Scientist: The target is a carrier domain-containing protein from Chloroflexota: MPSQIDQPLVEEIQALLADAMKVPIEMVTADLTFGDLPQWDSLGHMEILMRLEEKYGVEVNAETIARLVSIPEILQFLKENEHE

The starting binder is a nanobody, numbered sequentially along its chain: DVQLVESGGGSVQAGGSLRLSCAASGKLDSDAVRGWFRQAPGKEREGVAAGSLSSPDTYYADSVKGRFTVSLDNAENTVYLQMNSLKPEDTALYYCAAFQLRRVGPNEPELTDYWGQGTQVTVSS

The predicted pose of the binder on its target:
């Protein structure tokens, strides 16, 4: 179970991913990574990143495309960039 | 190795239209993402639109939905951005990009990315 401090943000990220991939929220587990679902392919990944950019100000570039491939990595990146 | 070359930028009045083109000089997989990014003066680069040959789906930034359309032409190895109802805030340097993200092991993605040099779009009021 994620930390109680992190739980609201984890749930927010899970909701964003489910909406971007057009899958039920229960399919977006906390350990989900790029390629685990057919909907999280390269194009789905770009949709997720563009939504992260709009919601959290994440810059989309080669570093973030390659790094932000799981909920833990997204969470860690957002915590490092405290401008949320 | 793939090179991307943009064309079609220019100056237009608000409400006008432009069509950007991006030709690729090499083979990209059908599931490679082909997209457009833009950077306005004093702002960070942002995603605009994306698609691929392997999917009918296209994605757009909220600020351009309903006004911009991305399309791909496999025969010419080219991606287009049709920009309608242009606004001064659309003024930016527009980059095309292509991405191939592969899972090369458990939790090990590999990114291959290509970027064009950019083409200027200027929209005056």
């Amino acid at each position: 179970m994620p930390s109680q401090i992190d739980q609201p943000l984890v749930e927010e990220i899970q909701a964003l991913l489910a909406d971007a991939m057009k899958v039920p929220i229960e399919m977006v587990t906390a350990d989900l990574t790029f390629g685990d679902l057919p909907q999280w392919d390269s194009l789905g990944h770009m949709e997720i990143l563009m939504r992260l950019e709009e919601k959290y100000g994440v810059e989309v570039n080669a570093e973030t495309i390659a790094r932000l491939v799981s909920i833990p990595e997204i969470l860690q990146f957002l915590k490092e960039n405290e401008h949320e | 190795d793939v090179q991307l070359v943009e064309s079609g930028g220019g100056s237009v009045q608000a409400g006008g239209s432009l069509r950007l083109s991006c030709a690729a000089s090499g083979k990209l997989d059908s599931d490679a993402v082909r997209g457009w990014f833009r950077q306005a003066p004093g702002k960070e680069r942002e995603g605009v639109a994306a698609g691929s040959l392997s999917s009918p789906d296209t994605y757009y930034a909220d600020s351009v939905k309903g006004r911009f359309t991305v399309s791909l032409d496999n025969a010419e190895n080219t991606v287009y951005l049709q920009m309608n109802s242009l606004k001064p805030e659309d003024t930016a340097l527009y980059y095309c990009a292509a991405f191939q993200l592969r899972r090369v092991g458990p939790n090990e993605p590999e990114l291959t990315d290509y970027w064009g040099q950019g083409t200027q779009v200027t929209v005056s009021s």

Where do they meet?

Colleague: On a largely helical target surface, where hydrophobic F34, L43, M46, I65 and V69 lie alongside acidic D36, E47 and E54. The binder uses its CDR loops and some framework. All structures and binding changes here are computed predictions, not measurements.

Scientist: The first trial makes the binder swaps D31G, Q100G and P109V. D31 grazes target S42, Q100 has no lasting contact, and P109 rests on target V69. What happens?

Colleague: Predicted affinity is essentially unchanged, so the start remains the incumbent, our best so far. V109 adds target F34 and binder L101 reaches target I65, without net benefit.

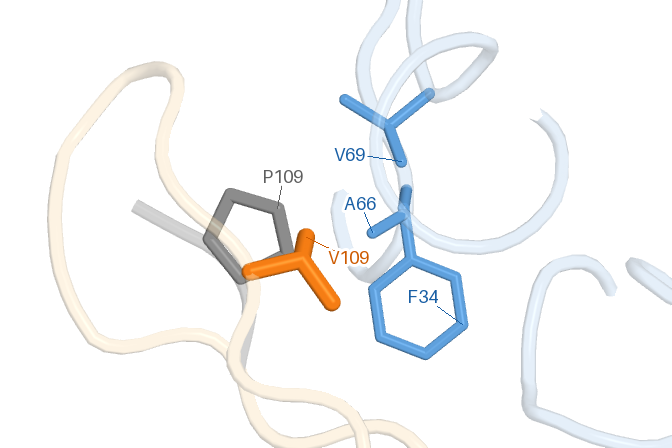
P109V is shown with the old side chain gray, the new one orange, and target F34, A66 and V69 blue. Dashes in these pictures mark polar contacts in a single prediction; the text counts only contacts that most of the models share.

Scientist: What about L101F with D113Y? In CDR3, L101 lies against target F34 and H45 and makes a backbone hydrogen bond to S42; D113 skims target A62.

Colleague: The pair is expected to reduce affinity sharply. No reliable pose emerges, so I can only infer that an aromatic ring may fit poorly in leucine's space.

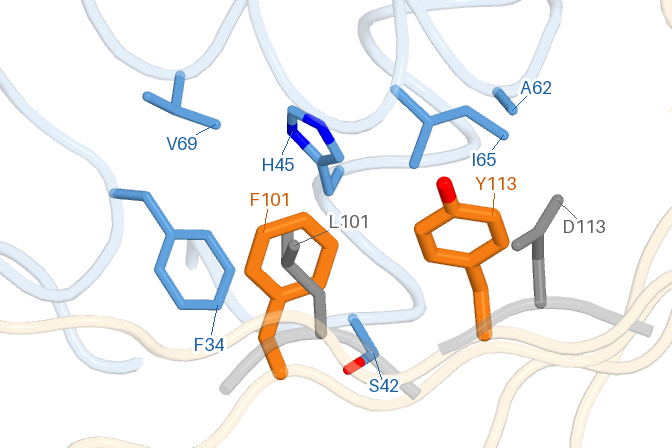
L101F and D113Y appear with target F34, S42, H45 and A62.

Scientist: And L111Q with D113G? L111, also in CDR3, covers target A62, I65 and A66.

Colleague: That comes out behind in the prediction. Q111 keeps target I65 and A66 but loses A62. A polar amide probably suits this nonpolar patch less well, though D113G may contribute.

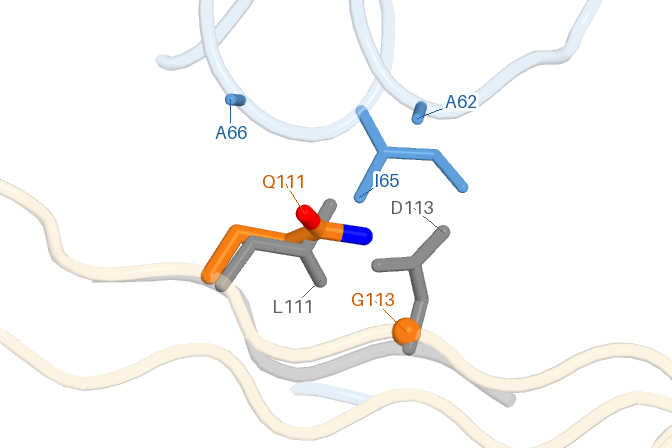
L111Q and D113G are drawn with target A62, I65 and A66.

Scientist: In CDR2, A50 brushes target L43, while Y59 leans on target L43 and E47. How do A50L and Y59D fare?

Colleague: They are computed to be strongly unfavorable, and the binder's placement becomes uncertain. Aspartate would remove the ring's packing and put negative charge near target E47, a plausible cause.

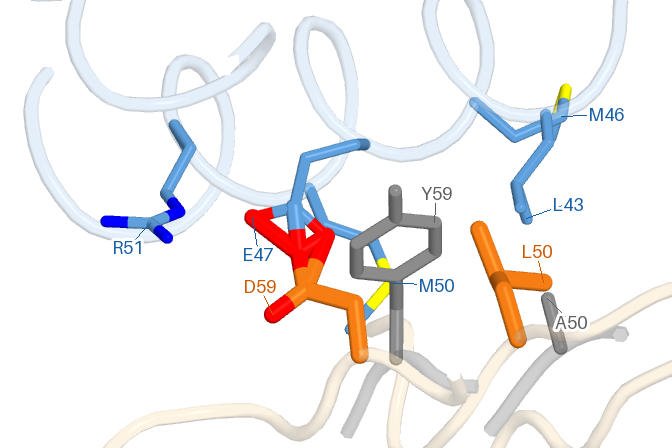
Y59D and A50L are shown with target L43, M46 and E47.

Scientist: Take F99P, L101M and L111F together. F99 contacts target M46 and I65, and the leucines cover the target's F34 and A62 patches.

Colleague: The modelled interaction gets much weaker, with no dependable pose. Proline removes an aromatic ring and constrains the backbone, but any of these swaps could disturb CDR3's fit.

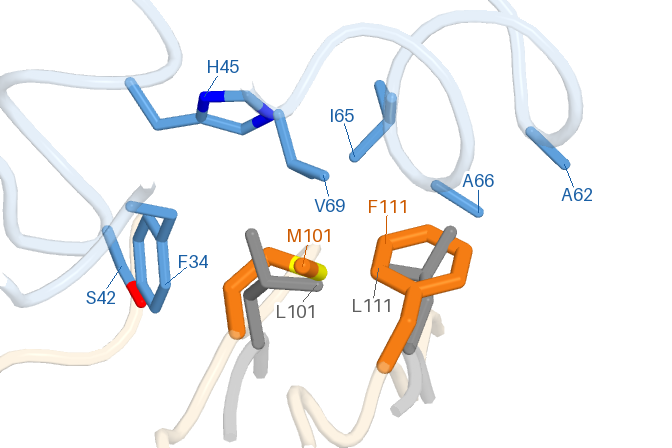
L101M and L111F appear with target F34, H45, A62 and I65.

Scientist: V33 in CDR1 nestles against target S42, L43 and M46. What if V33H accompanies L101H, beside target H45?

Colleague: The design falls far behind in the prediction. Its geometry is unresolved, but polar rings may be poor substitutes for aliphatic side chains at these contacts.

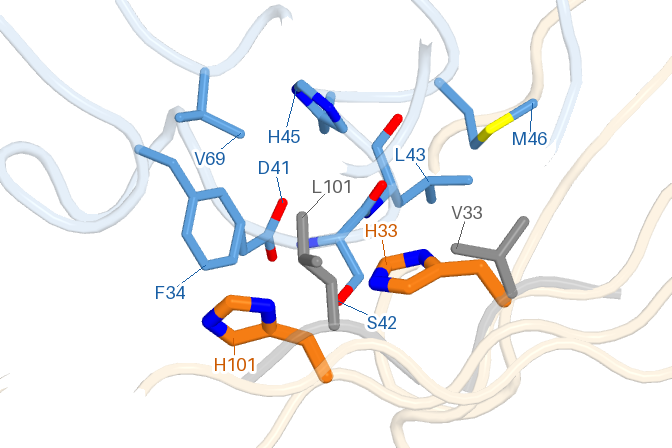
L101H and V33H are laid onto the earlier design's pose, with target F34, S42, H45 and M46.

Scientist: How about S55F and Y59E? S55 only grazes target L43, which Y59 contacts along with E47.

Colleague: A large loss of affinity is expected, and no pose is trustworthy. As with Y59D, an acid could repel target E47, although neither trial isolates position 59.

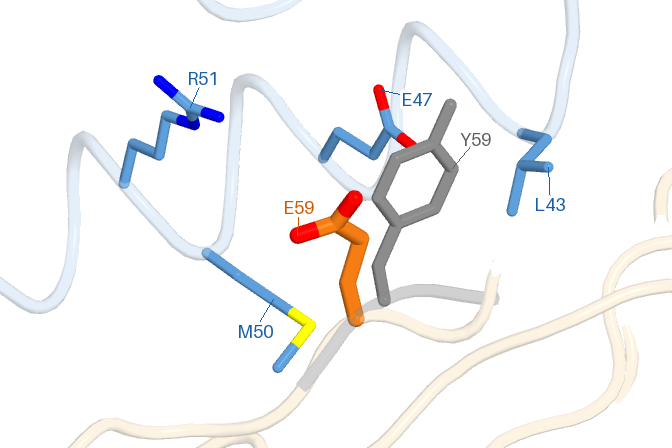
Y59E is drawn with target L43, E47, M50 and R51.

Scientist: Suppose that serine takes S55A, while L111D replaces the leucine over target A62, I65 and A66.

Colleague: This is computed to be very unfavorable. There is no convincing structure to inspect, but stripping water from a carboxylate to set it against nonpolar residues would likely be costly.

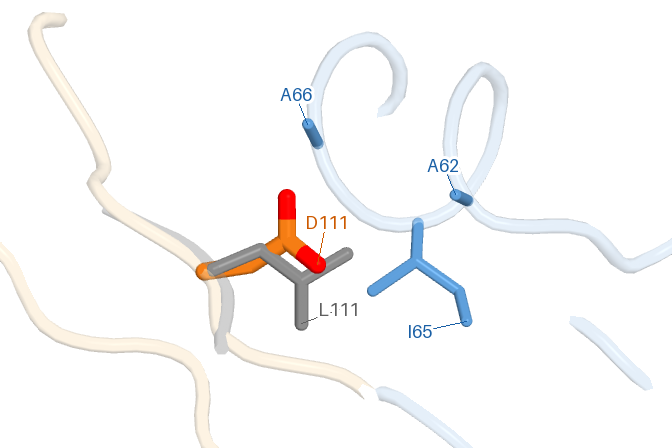
L111D is shown with target A62, I65 and A66.

Scientist: Next come D31G, R102I and P109V. R102 lightly touches target F34; D31 and P109 sit by target S42 and V69, respectively.

Colleague: These are expected to enhance affinity, and all enter the incumbent. V109 adds target F34, binder A50 meets target M46, and G31 and I102 remain peripheral. The first trial had Q100G in place of R102I, which hints that isoleucine helps, though its contacts don't explain how.

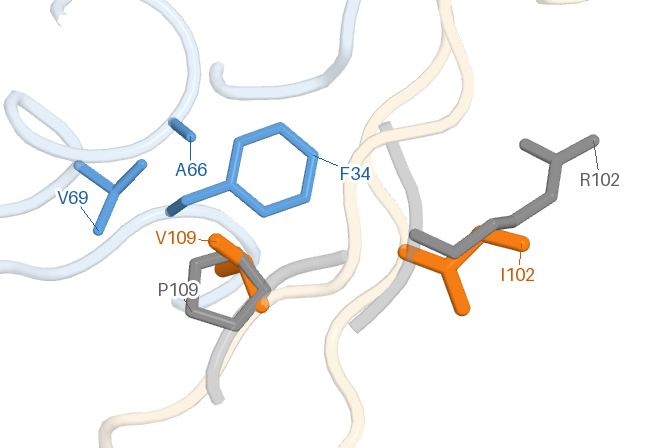
P109V and R102I appear with target F34, A66 and V69.

Scientist: On that incumbent, what do S52R, I102L and D113L do? The old residues make glancing contact with target L43, F34 and A62, respectively.

Colleague: The modelled interaction gets weaker. R52 forms a salt bridge to target D41 and presses on L43, and L113 settles against target A62. Despite other gains, binder V33 loses target M46, Y59 loses target L43, and V109 loses target F34. Those losses may outweigh the new contacts.

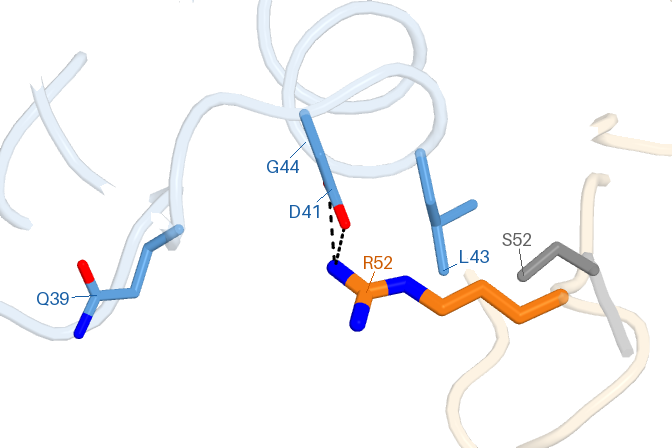
S52R is drawn with target Q39, D41, L43 and G44.

Scientist: And S52E with N107F? S52 is at the edge of target L43, and N107 in CDR3 skims target T33.

Colleague: They come out behind in the prediction. E52 contacts target L43 but approaches D41, probably with some repulsion. F107 finds no steady partner, and binder A50 loses target M46.

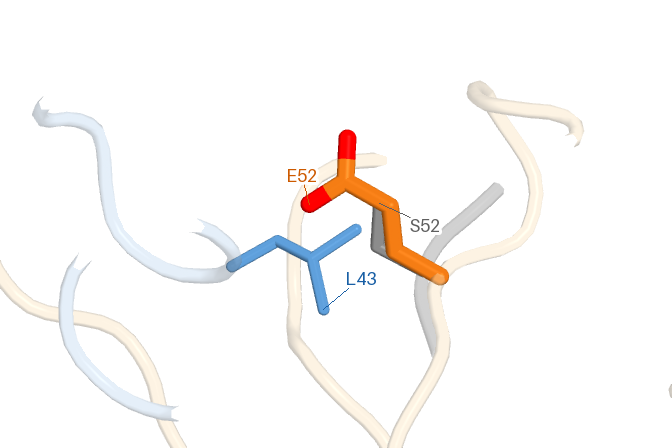
S52E is shown with target L43.

Scientist: Consider G51R, S55D and L101F. G51 and S55 brush target L43, while L101 now contacts target F34, H45, I65 and S42.

Colleague: Affinity is expected to drop steeply, and the pose is unsettled. L101F is again a suspect, but arginine could also crowd the space around a former glycine.

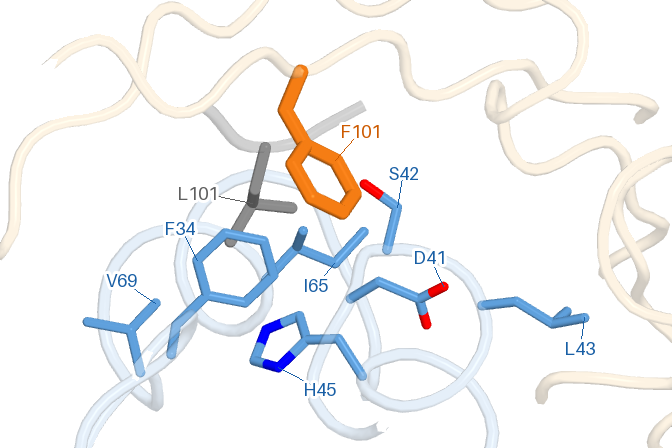
L101F is laid onto the earlier design's pose, with target F34, S42, H45 and I65.

Scientist: What of N107Y with D113L, where the old residues just reach target T33 and A62?

Colleague: The pair is computed to be favorable and joins the incumbent. Y107 still only grazes target T33, while L113 sits against target A62; binder A50 loses target M46. Leucine plausibly extends the hydrophobic contact beside binder L111, but it was also in a losing combination and cannot take sole credit.

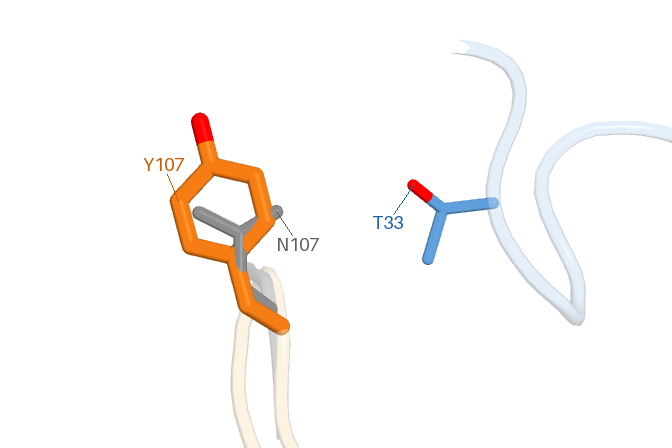
N107Y appears with target T33.

Scientist: Now V33Y and S55A. V33 lies against target S42, L43 and M46, with S55 at the fringe of L43.

Colleague: The modelled interaction gets far weaker, leaving no clear pose. Tyrosine, like histidine earlier, may be too bulky for valine's place, although both came with other swaps.

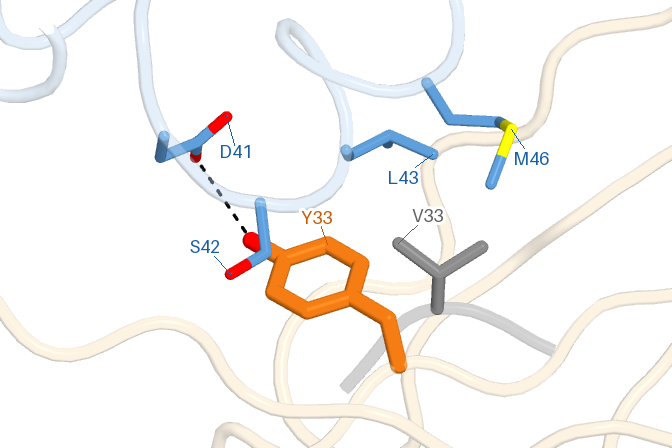
V33Y is drawn with target D41, S42, L43 and M46.

Scientist: How does S52R do alongside L111E? The serine borders target L43, and the leucine spans target A62, I65 and A66.

Colleague: It finishes far behind in the prediction. R52 again pairs with target D41, and again binder V33 and Y59 lose target M46 and L43, respectively. E111 retains only target I65, consistent with that patch preferring a nonpolar partner.

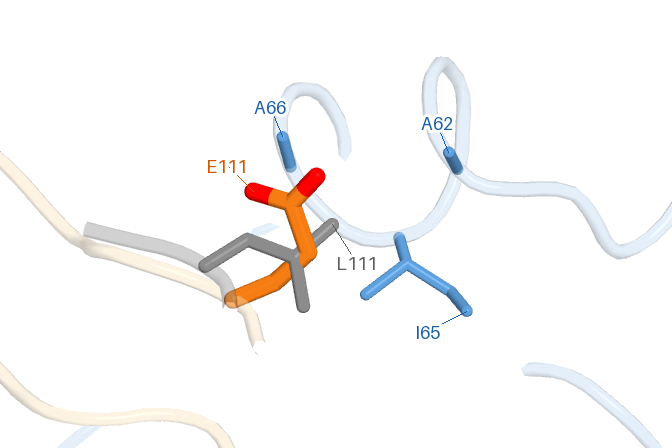
L111E is shown with target A62, I65 and A66.

Scientist: What about G51Q and S52G, where both old residues hardly touch target L43?

Colleague: They are expected to reduce affinity greatly. The new residues stay marginal, yet binder V33 loses target M46 and binder L111 loses target A62. Moving the glycine may reshape CDR2 and shift how the binder sits.

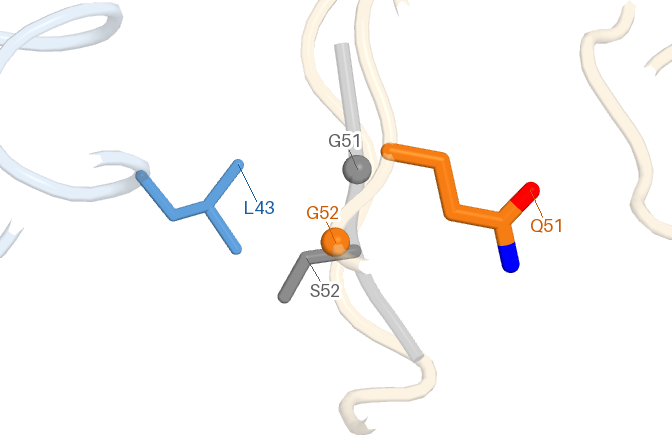
S52G and G51Q appear with target L43.

Scientist: And L101D with R103F? L101 sits among target F34, H45 and I65. R103 rests on target F34, hydrogen-bonds to its backbone and forms a salt bridge with D36.

Colleague: That is computed to be highly unfavorable, with no reliable placement. Aspartate would bring charge into a largely nonpolar site, and phenylalanine cannot make arginine's polar bonds; either could be responsible.

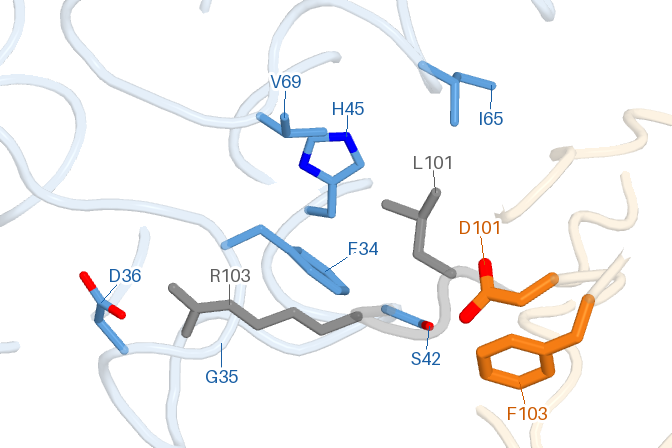
L101D and R103F are drawn with target F34, D36, H45 and I65.

Scientist: What happens with S30D and Q100G? S30 in CDR1 has no stable target contact, and Q100 brushes target S42.

Colleague: They come out ahead in the prediction, and both are kept. D30 has no steady partner and G100 still only brushes target S42, while binder E44 stops packing against target E59. The contacts offer no clear explanation for the gain.

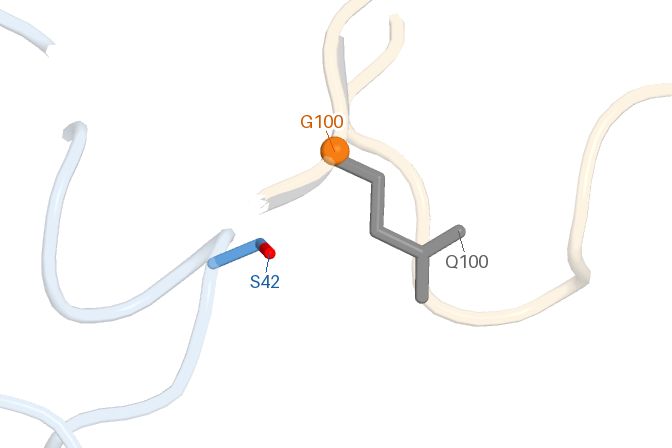
Q100G is shown with target S42.

Scientist: Which design is best overall?

Colleague: This incumbent, carrying S30D, D31G, Q100G, R102I, N107Y, P109V and D113L. It is far ahead of the start in the prediction, with a confidently modelled interface: DVQLVESGGGSVQAGGSLRLSCAASGKLDDGAVRGWFRQAPGKEREGVAAGSLSSPDTYYADSVKGRFTVSLDNAENTVYLQMNSLKPEDTALYYCAAFGLIRVGPYEVELTLYWGQGTQVTVSS

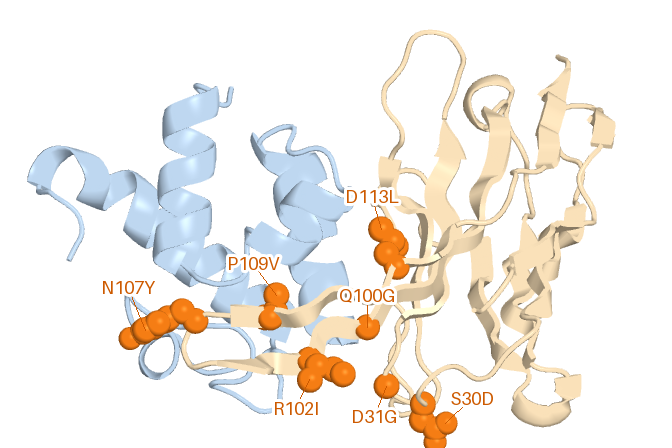
The final complex shows the target pale blue, the binder pale orange, and side chains that differ from the start as orange spheres.

Scientist: So what does this target want from a binder?

Colleague: The predictions favor closely fitted hydrophobic side chains, though swaps always came in groups, so individual preferences are inferred. Compact V33 and aromatic F37 and F99 gather around target M46, and Y59 covers target L43 and E47. Leucine suits binder position 101, against target F34, H45 and I65, and position 111, against target A62, I65 and A66. Binder R103 supplies a positive partner for target D36, while framework G47 and D62 make backbone hydrogen bonds to target E53 and E54.

The favored designs keep that core and extend its nonpolar edge with V109 and L113. The predictions argue against rings at binder positions 33 and 101, acids at 59 and 101, polar or charged residues at 111, and replacing G51 or S52. Even a new salt bridge brings no predicted gain in designs that also lose established packing.